Target, an IS110 family transposase from Corynebacterium (possibly a single domain of it): MAYDFVIGMDVGKYFHHACVLDPQGRQVLSKRINQHEGSLRKIFGKFLTSDAEVLVVVDQPNNIGRLTVTVAQAIGADVRYLPGL

Starting antibody Fv, with heavy and light variable domains: VH: QVQLQQSGPGLVKPSGTLSLTCAVSGASSSDLRGLSWVRQSPGRGLEWIGGIGRRGNLLYSPSLKSRVTMSVDQPKNQFSLHLTSVTAADTAVYYCARSYLGSYYWGQGTLVTVSS VL: DIQLTQSPSSLSVSVGDRVTITCRASQAIDTLIAWYQQKPGKAPKLLLYADTKLESGVPSRFSGSGSGTDFTLTISSLQPEDFATYYCQHKYDRTFFGGGTKVEIK

Modelled complex:
């Protein structure tokens, strides 16, 4: 599956670092995101359009990463775990 | 490197049907999502007609939906536009375009003139 | 529906001038803005994607900025090949284009 955007999430207890990459691996956005459903929906929704495939990659899918994974899946993005982000 | 090649007649009679085809070739040419038709006229500028969503669903401009049909020929990697009941107001350059990072990579354009 | 209003609709400028073109959305945009250059008889050419990123082969004199409802395209020092019409674009479930800004030689 080819993705239009890959969103790398360095998840944290109070906030996350989001790094969004294009298909050539170039950074299109780097932003601090609060640990809050509304903030996560906003950043993921910026890239998930009607014809865009989005992959969200988390460094921790359970515990502190569970909200991030749940929100990403709820809006229709694919989610993968990649240790060492 | 995706290539977009447009074909179809450039002259259509009033009340007739405008028909255009976009052939996709190159890497990932079997993935037709994000393809769209866009037209450009002096009076309305650039106007999105419709396109293919990420699930292969067809999306249509509400203002044109009653007159527009789009179709996909997956074996041939082709995406076609049919606009019925045309008038002079439908005279425009028609573009096939593919989404890239929320932006478009454009075909060469086809001038379609609606004239008696 | 989101409307994109470009200003100015045209401007008369000289080689070497700094050019700023604005694109205003009728409501705050949560998706990315793109900018295109179009010369007569040609298809639009992508200049900037993802708000501020230069497409490959586009000179660094082109830059983009803005957020929310207000976005700009800047040409820092206009060159003879930059006389053209410029469009902004926003895409979500549908695609919306600005009305264009024609940059002409003074």
């Amino acid at each position: 599956m080819a993705y239009d955007f890959v969103i790398g999430m360095d998840v944290g207890k109070y906030f996350h670092h989001a790094c969004v990459l294009d298909p050539q691996g170039r950074q299109v956005l780097s932003k601090r995101i609060n640990q809050h459903e509304g903030s996560l929906r906003k950043i993921f929704g910026k890239f998930l359009t009607s014809d865009a495939e989005v992959l969200v990659v988390v460094d921790q899918p359970n515990n502190i990463g569970r909200l991030t994974v749940t929100v990403a899946q709820a809006i229709g993005a694919d989610v993968r775990y990649l240790p060492g982000l | 490197q995706v290539q977009l090649q447009q074909s179809g007649p450039g002259l259509v009679k009033p009340s007739g049907t405008l028909s255009l085809t976009c052939a996709v070739s190159g890497a990932s040419s079997s993935d037709l999502r994000g393809l769209s038709w866009v037209r450009q006229s002096p009076g309305r500028g650039l106007e999105w007609i419709g396109g293919i969503g990420r699930r292969g669903n067809l999306l249509y401009s509400p203002s044109l939906k009653s007159r527009v049909t789009m179709s996909v020929d997956q074996p041939k990697n082709q995406f076609s536009l049919h606009l019925t009941s045309v008038t002079a107001a439908d005279t425009a350059v028609y573009y096939c375009a593919r989404s890239y990072l929320g932006s478009y990579y454009w075909g060469q354009g086809t001038l379609v003139t609606v004239s008696s | 529906d989101i409307q994109l209003t470009q200003s100015p609709s045209s401007l008369s400028v000289s080689v070497g001038d700094r050019v700023t073109i604005t694109c205003r959305a009728s409501q705050a945009i949560d998706t990315l803005i793109a900018w295109y250059q179009q010369k007569p008889g040609k298809a639009p050419k992508l200049l900037l994607y993802a708000d501020t990123k230069l497409e490959s082969g586009v000179p660094s004199r082109f830059s983009g900025s803005g957020s929310g409802t207000d976005f700009t395209l800047t040409i820092s020092s206009l060159q003879p090949e930059d006389f053209a019409t410029y469009y902004c674009q926003h895409k979500y479930d549908r695609t919306f284009f600005g009305g264009g800004t024609k940059v002409e030689i003074k």

Residues are numbered sequentially along each chain, not by an antibody numbering scheme. The site took in the target's N-terminal A2 to F5, the stretch from D22 to V28, and a helix carrying K42, K46 and F47 that led into a loop ending near E53. All structures and effects on binding described here were computed, and none came from an experiment.

At the start, heavy-chain R33 formed a salt bridge with target D4, while heavy-chain R54 and light-chain Y92 held the backbone around target S50. Heavy-chain S99 and light-chain K91 engaged target D51. Light-chain L32 lay against target F5, K46 and F47, and light-chain D51 paired with target K46.

The first variant, light-chain K53M, sent computed binding sharply up. In CDR-L2, the lysine had hydrogen-bonded to the backbone of target Q27 and rested against V28. Methionine gave up the hydrogen bond but lay along both target R26 and V28. A flexible, uncharged side chain probably suited this spot because it could cover nonpolar surface without bringing a positive charge near the arginine. This variant became the parent sequence.

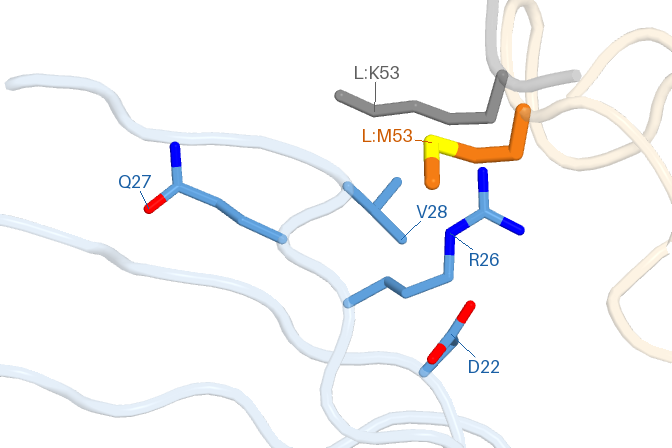
Light-chain K53M beside target D22, R26, Q27 and V28, with the old side chain in gray, the new one in orange and target residues in blue. Throughout, dashed lines are the polar contacts of just the one model drawn; some don't hold up in repeat predictions, and the text doesn't count them.

Light-chain L32F was predicted to be highly damaging. The CDR-L1 leucine had touched target F5, K46 and F47; phenylalanine kept K46 and F47 but exchanged F5 for V28, and light-chain D30 lost contact with target K42. The larger, rigid ring may have fitted this hydrophobic patch poorly and shifted the loop. Leucine stayed.

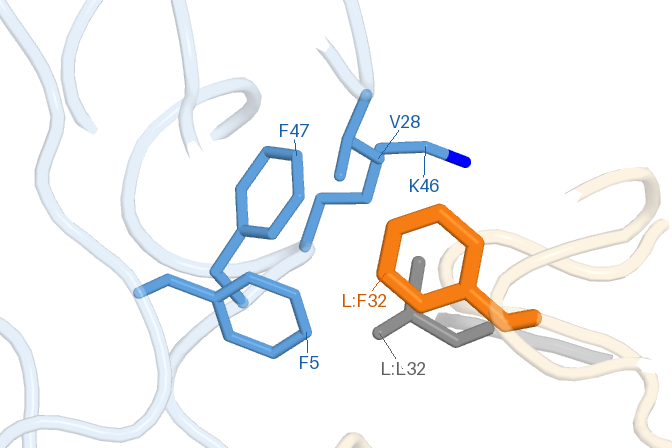
Light-chain L32F with target F5, V28, K46 and F47.

Heavy-chain L101R + light-chain Y49F was predicted to stabilize the complex. In CDR-H3, arginine kept the leucine's contacts with target F5 and P23, added a salt bridge to D22 and hydrogen-bonded to D4 through its backbone, although it came close to the like-charged R26. At light-chain framework position 49, phenylalanine lay against target D22 but lacked the tyrosine's hydrogen bonds to D22 and R26. The new salt bridge could explain the gain, but the changes were not separated here. Both entered the parent sequence.

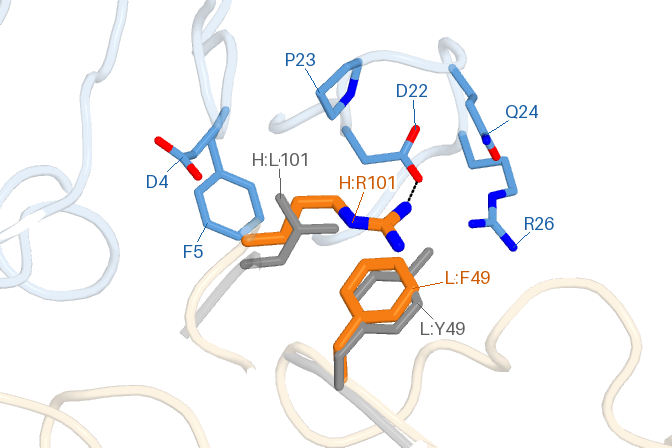
Heavy-chain L101R + light-chain Y49F with target D4, F5, D22, P23, Q24 and R26.

With heavy-chain Y104W, computed binding went down steeply. Neither residue at this CDR-H3 position made lasting contact with the target, yet heavy-chain R33 lost its salt bridge to target D4 and its hydrogen bonds to the A2 and D51 backbone. The effect was presumably indirect, perhaps through the bulkier ring repositioning the loops. The change was dropped.

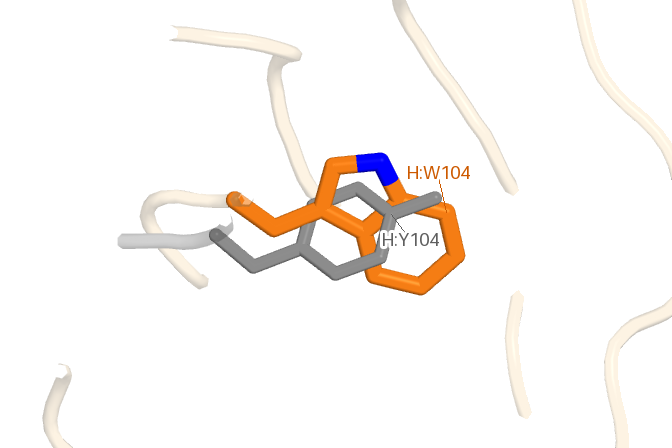
Heavy-chain Y104W, with no target residue near enough to be drawn.

Heavy-chain I52F + heavy-chain Y100V + light-chain D30S was predicted to be strongly deleterious. Heavy-chain position 52, in CDR-H2, lost a faint contact with target D51. Valine in CDR-H3 only grazed target D4, whereas the tyrosine had rested on P23, and serine in CDR-L1 lost a marginal contact with target K42. Heavy-chain R33 again let go of target A2, D4 and D51. No single change could be blamed, and none was kept.

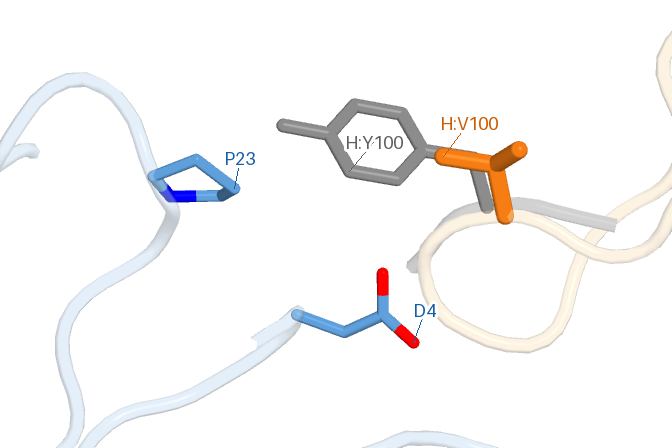
Heavy-chain Y100V with target D4 and P23.

Heavy-chain S29I + heavy-chain R33H + light-chain F49Y was predicted to be advantageous. Heavy-chain position 29, in CDR-H1, stayed clear of the target. Nearby, histidine replaced the arginine's salt bridge to target D4 with a hydrogen bond, kept the bond to the A2 backbone, lost that to D51, and nestled against Y3, D4 and E53. The restored tyrosine regained its hydrogen bonds to target D22 and R26. Heavy-chain R54 gained a salt bridge to target E53, while heavy-chain R101 lost its bridge to D22. A compact polar ring may suit the target's N-terminus, though the credit could not be divided. This became the parent sequence.

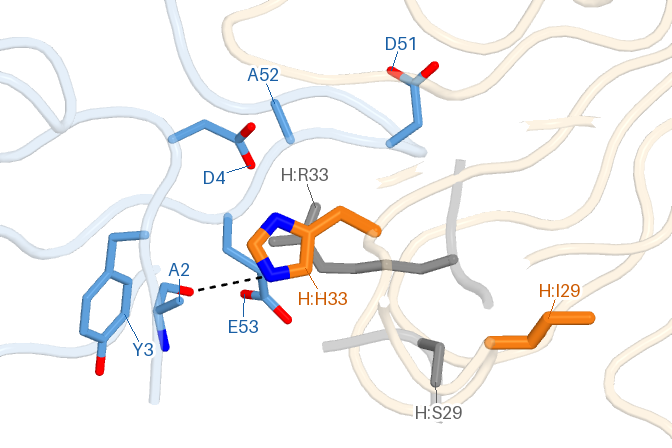
Heavy-chain R33H + S29I with target A2, Y3, D4, D51, A52 and E53.

Light-chain D30E + Y49F was predicted to be neutral. Glutamate lost the aspartate's salt bridge to target K42, and phenylalanine again gave up the hydrogen bonds to target D22 and R26. Heavy-chain R101 recovered its salt bridge with target D22, which may have compensated. The parent sequence was unchanged.

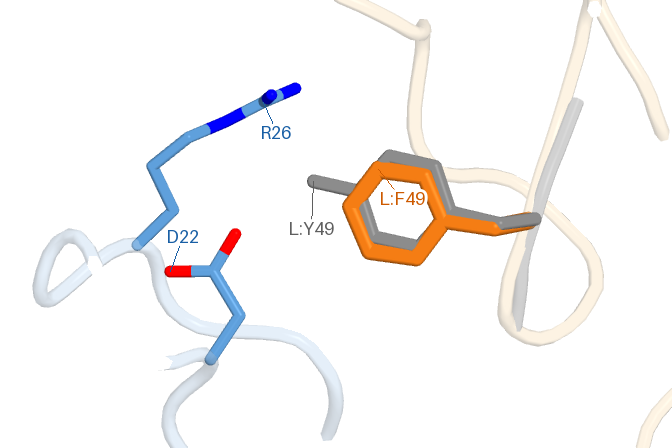
Light-chain Y49F with target D22 and R26.

Computed binding went down with heavy-chain H33K + S99R. Lysine touched only target E53, abandoning the histidine's hold on A2, Y3 and D4. In CDR-H3, arginine bonded to the target S50 backbone in place of the serine's hydrogen bond to D51, and heavy-chain R54 lost its bonds to the T49 and S50 backbone. Added positive charge near these acidic residues apparently did not make up for the lost fit. Neither change was retained.

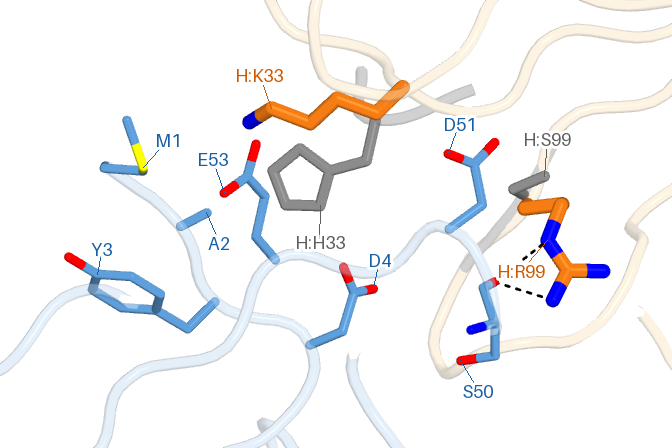
Heavy-chain H33K + S99R with target M1, A2, Y3, D4, S50, D51 and E53.

Heavy-chain G102L + light-chain D30E + light-chain M53W was predicted to destabilize the complex. Where the CDR-H3 glycine had only brushed target D4 and F5, leucine pressed against F5, T49 and A52. Glutamate switched its salt bridge from target K42 to K31 and K46. Tryptophan stayed on target R26 and bonded to the Q27 backbone but left V28. Light-chain A50 and L32 also lost contact with target F5 and K46, respectively, suggesting that added bulk displaced existing packing. The variant was set aside.

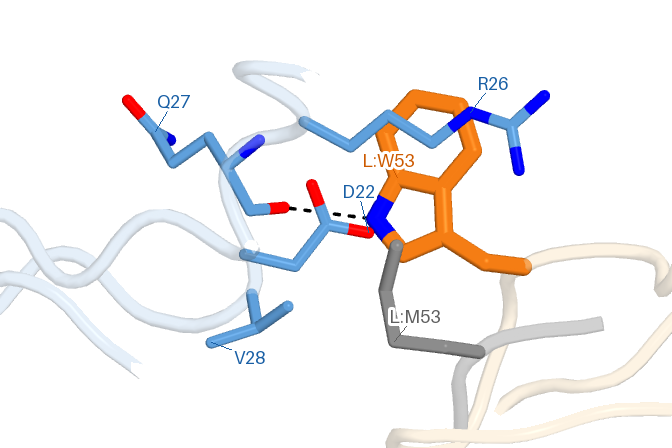
Light-chain M53W with target D22, R26, Q27 and V28.

Heavy-chain Y100F + light-chain T31D + light-chain Y49R was predicted to be severely damaging. In the parent sequence, heavy-chain Y100 had touched target P23 and hydrogen-bonded to Q24, light-chain T31 in CDR-L1 had skimmed target G45 and K46, and light-chain Y49 had bonded to target D22 and R26. The variant could not be placed reliably on the target, so its contacts offered no explanation. It was discarded.

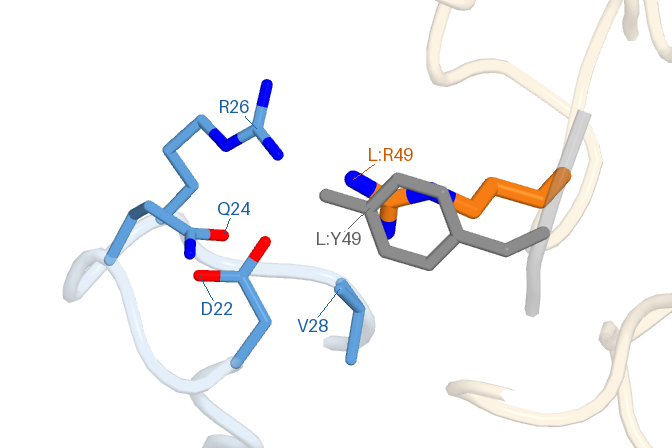
Light-chain Y49R with target D22, Q24, R26 and V28.

Light-chain Y49K alone drove computed binding far down. Again no dependable binding arrangement emerged. Tyrosine and phenylalanine had both been accommodated against target D22, so the ring probably mattered more than the hydroxyl, and a positive charge may have been repelled by target R26. The same reasoning could apply to the preceding arginine variant. Tyrosine remained.

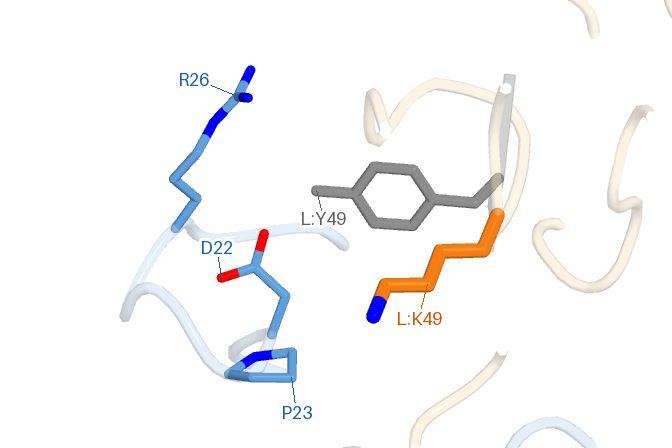
Light-chain Y49K with target D22, P23 and R26.

Heavy-chain R101K + light-chain D30E was predicted to be tolerated, with no clear gain. Lysine kept the backbone hydrogen bond to target D4 and the contact with P23, remained near R26, and lost the arginine's hydrogen bond to Q24. Glutamate again gave up the salt bridge to target K42, which therefore seemed dispensable. The parent sequence stood.

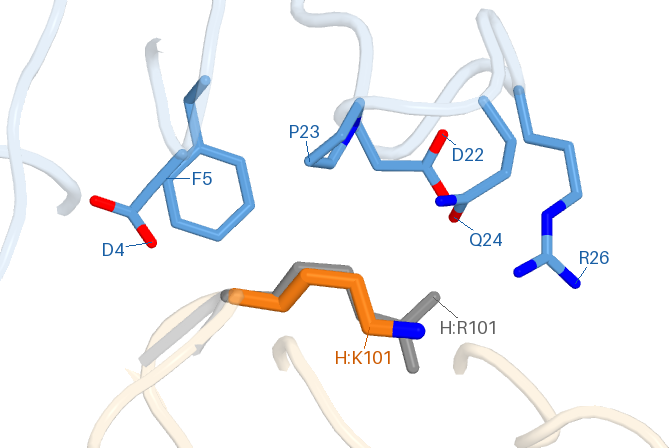
Heavy-chain R101K with target D4, F5, D22, P23, Q24 and R26.

Light-chain M53R + Y92G was predicted to be deleterious. Arginine still touched target R26 and V28 but put a positive charge back beside R26, and light-chain Y49 lost its hydrogen bond to that residue. In CDR-L3, glycine lost the tyrosine's packing against target T49 and its backbone bonds to S50, although light-chain D93 picked up a bond to S50. Charge repulsion, a loosened loop or both could have been responsible. Neither change was kept.

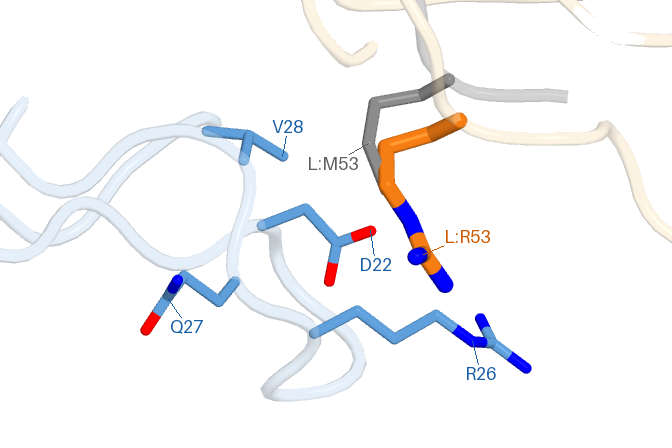
Light-chain M53R with target D22, R26, Q27 and V28.

Heavy-chain R101K on its own left computed binding about level. The backbone bond to target D4 and the contact with P23 persisted, while the hydrogen bond to Q24 and the close approach to R26 disappeared. Either long, basic side chain appeared to serve, and arginine was retained.

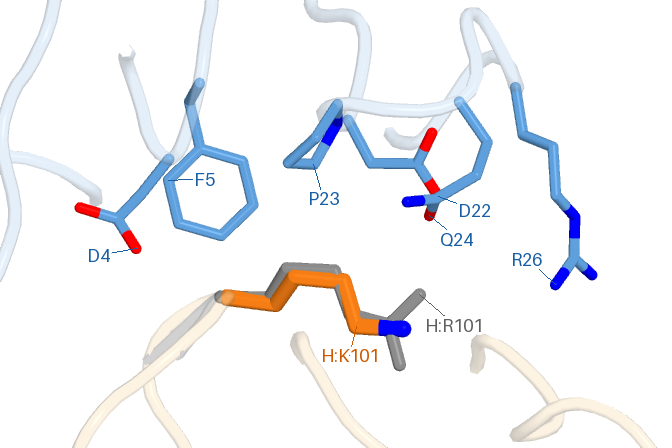
Heavy-chain R101K alone, with target D4, F5, D22, P23, Q24 and R26.

For heavy-chain H33F + G34S, computed binding went down. Phenylalanine, which cannot form the histidine's side-chain hydrogen bonds, made no lasting contact with the target. Serine hydrogen-bonded to target D51, which the CDR-H1 glycine had scarcely reached, but heavy-chain R54 lost its grip on target L48, T49 and S50. These losses probably outweighed the new bond, though the changes were not isolated. Neither was carried forward.

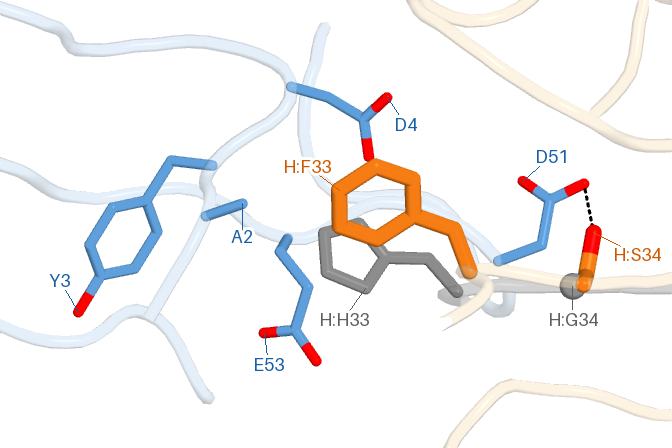
Heavy-chain H33F + G34S with target A2, Y3, D4, D51 and E53.

The best design overall carried heavy-chain S29I + R33H + L101R and light-chain K53M, with light-chain position 49 back at its original tyrosine. Its interface was modelled with confidence, and its predicted binding was far above that of the starting design.

Final sequence: VH: QVQLQQSGPGLVKPSGTLSLTCAVSGASISDLHGLSWVRQSPGRGLEWIGGIGRRGNLLYSPSLKSRVTMSVDQPKNQFSLHLTSVTAADTAVYYCARSYRGSYYWGQGTLVTVSS VL: DIQLTQSPSSLSVSVGDRVTITCRASQAIDTLIAWYQQKPGKAPKLLLYADTMLESGVPSRFSGSGSGTDFTLTISSLQPEDFATYYCQHKYDRTFFGGGTKVEIK

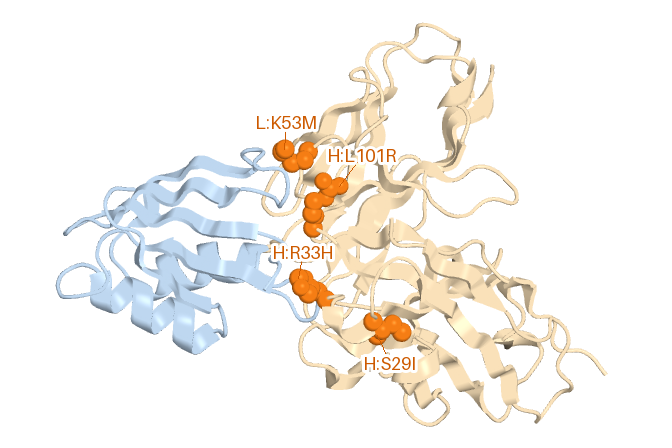
The whole final complex, with the target in pale blue, the binder in pale orange and side chains that differ from the start as orange spheres.

For this target, the predictions most clearly favored three light-chain features: a flexible, uncharged methionine at 53 across target R26 and V28, an aromatic ring at 49 against target D22, and leucine rather than phenylalanine at 32 on the patch formed by target F5, K46 and F47. On the heavy chain, with less certainty because changes came together, they favored histidine at 33 against target A2 to D4, and arginine or lysine at 101 near target D22 and P23. They also supported keeping heavy-chain R54 and light-chain Y92 on the backbone around target S50, heavy-chain Y100 at target P23, and heavy-chain S99 and light-chain K91 at target D51, though none was tested alone. Light-chain position 30 accepted either acidic residue. The predictions argued against positive charge at light-chain 49 or 53, against tryptophan at heavy-chain 104 despite its lack of target contact, and against larger side chains that gained new contacts at the expense of the existing hold on the target's N-terminus or S50 loop.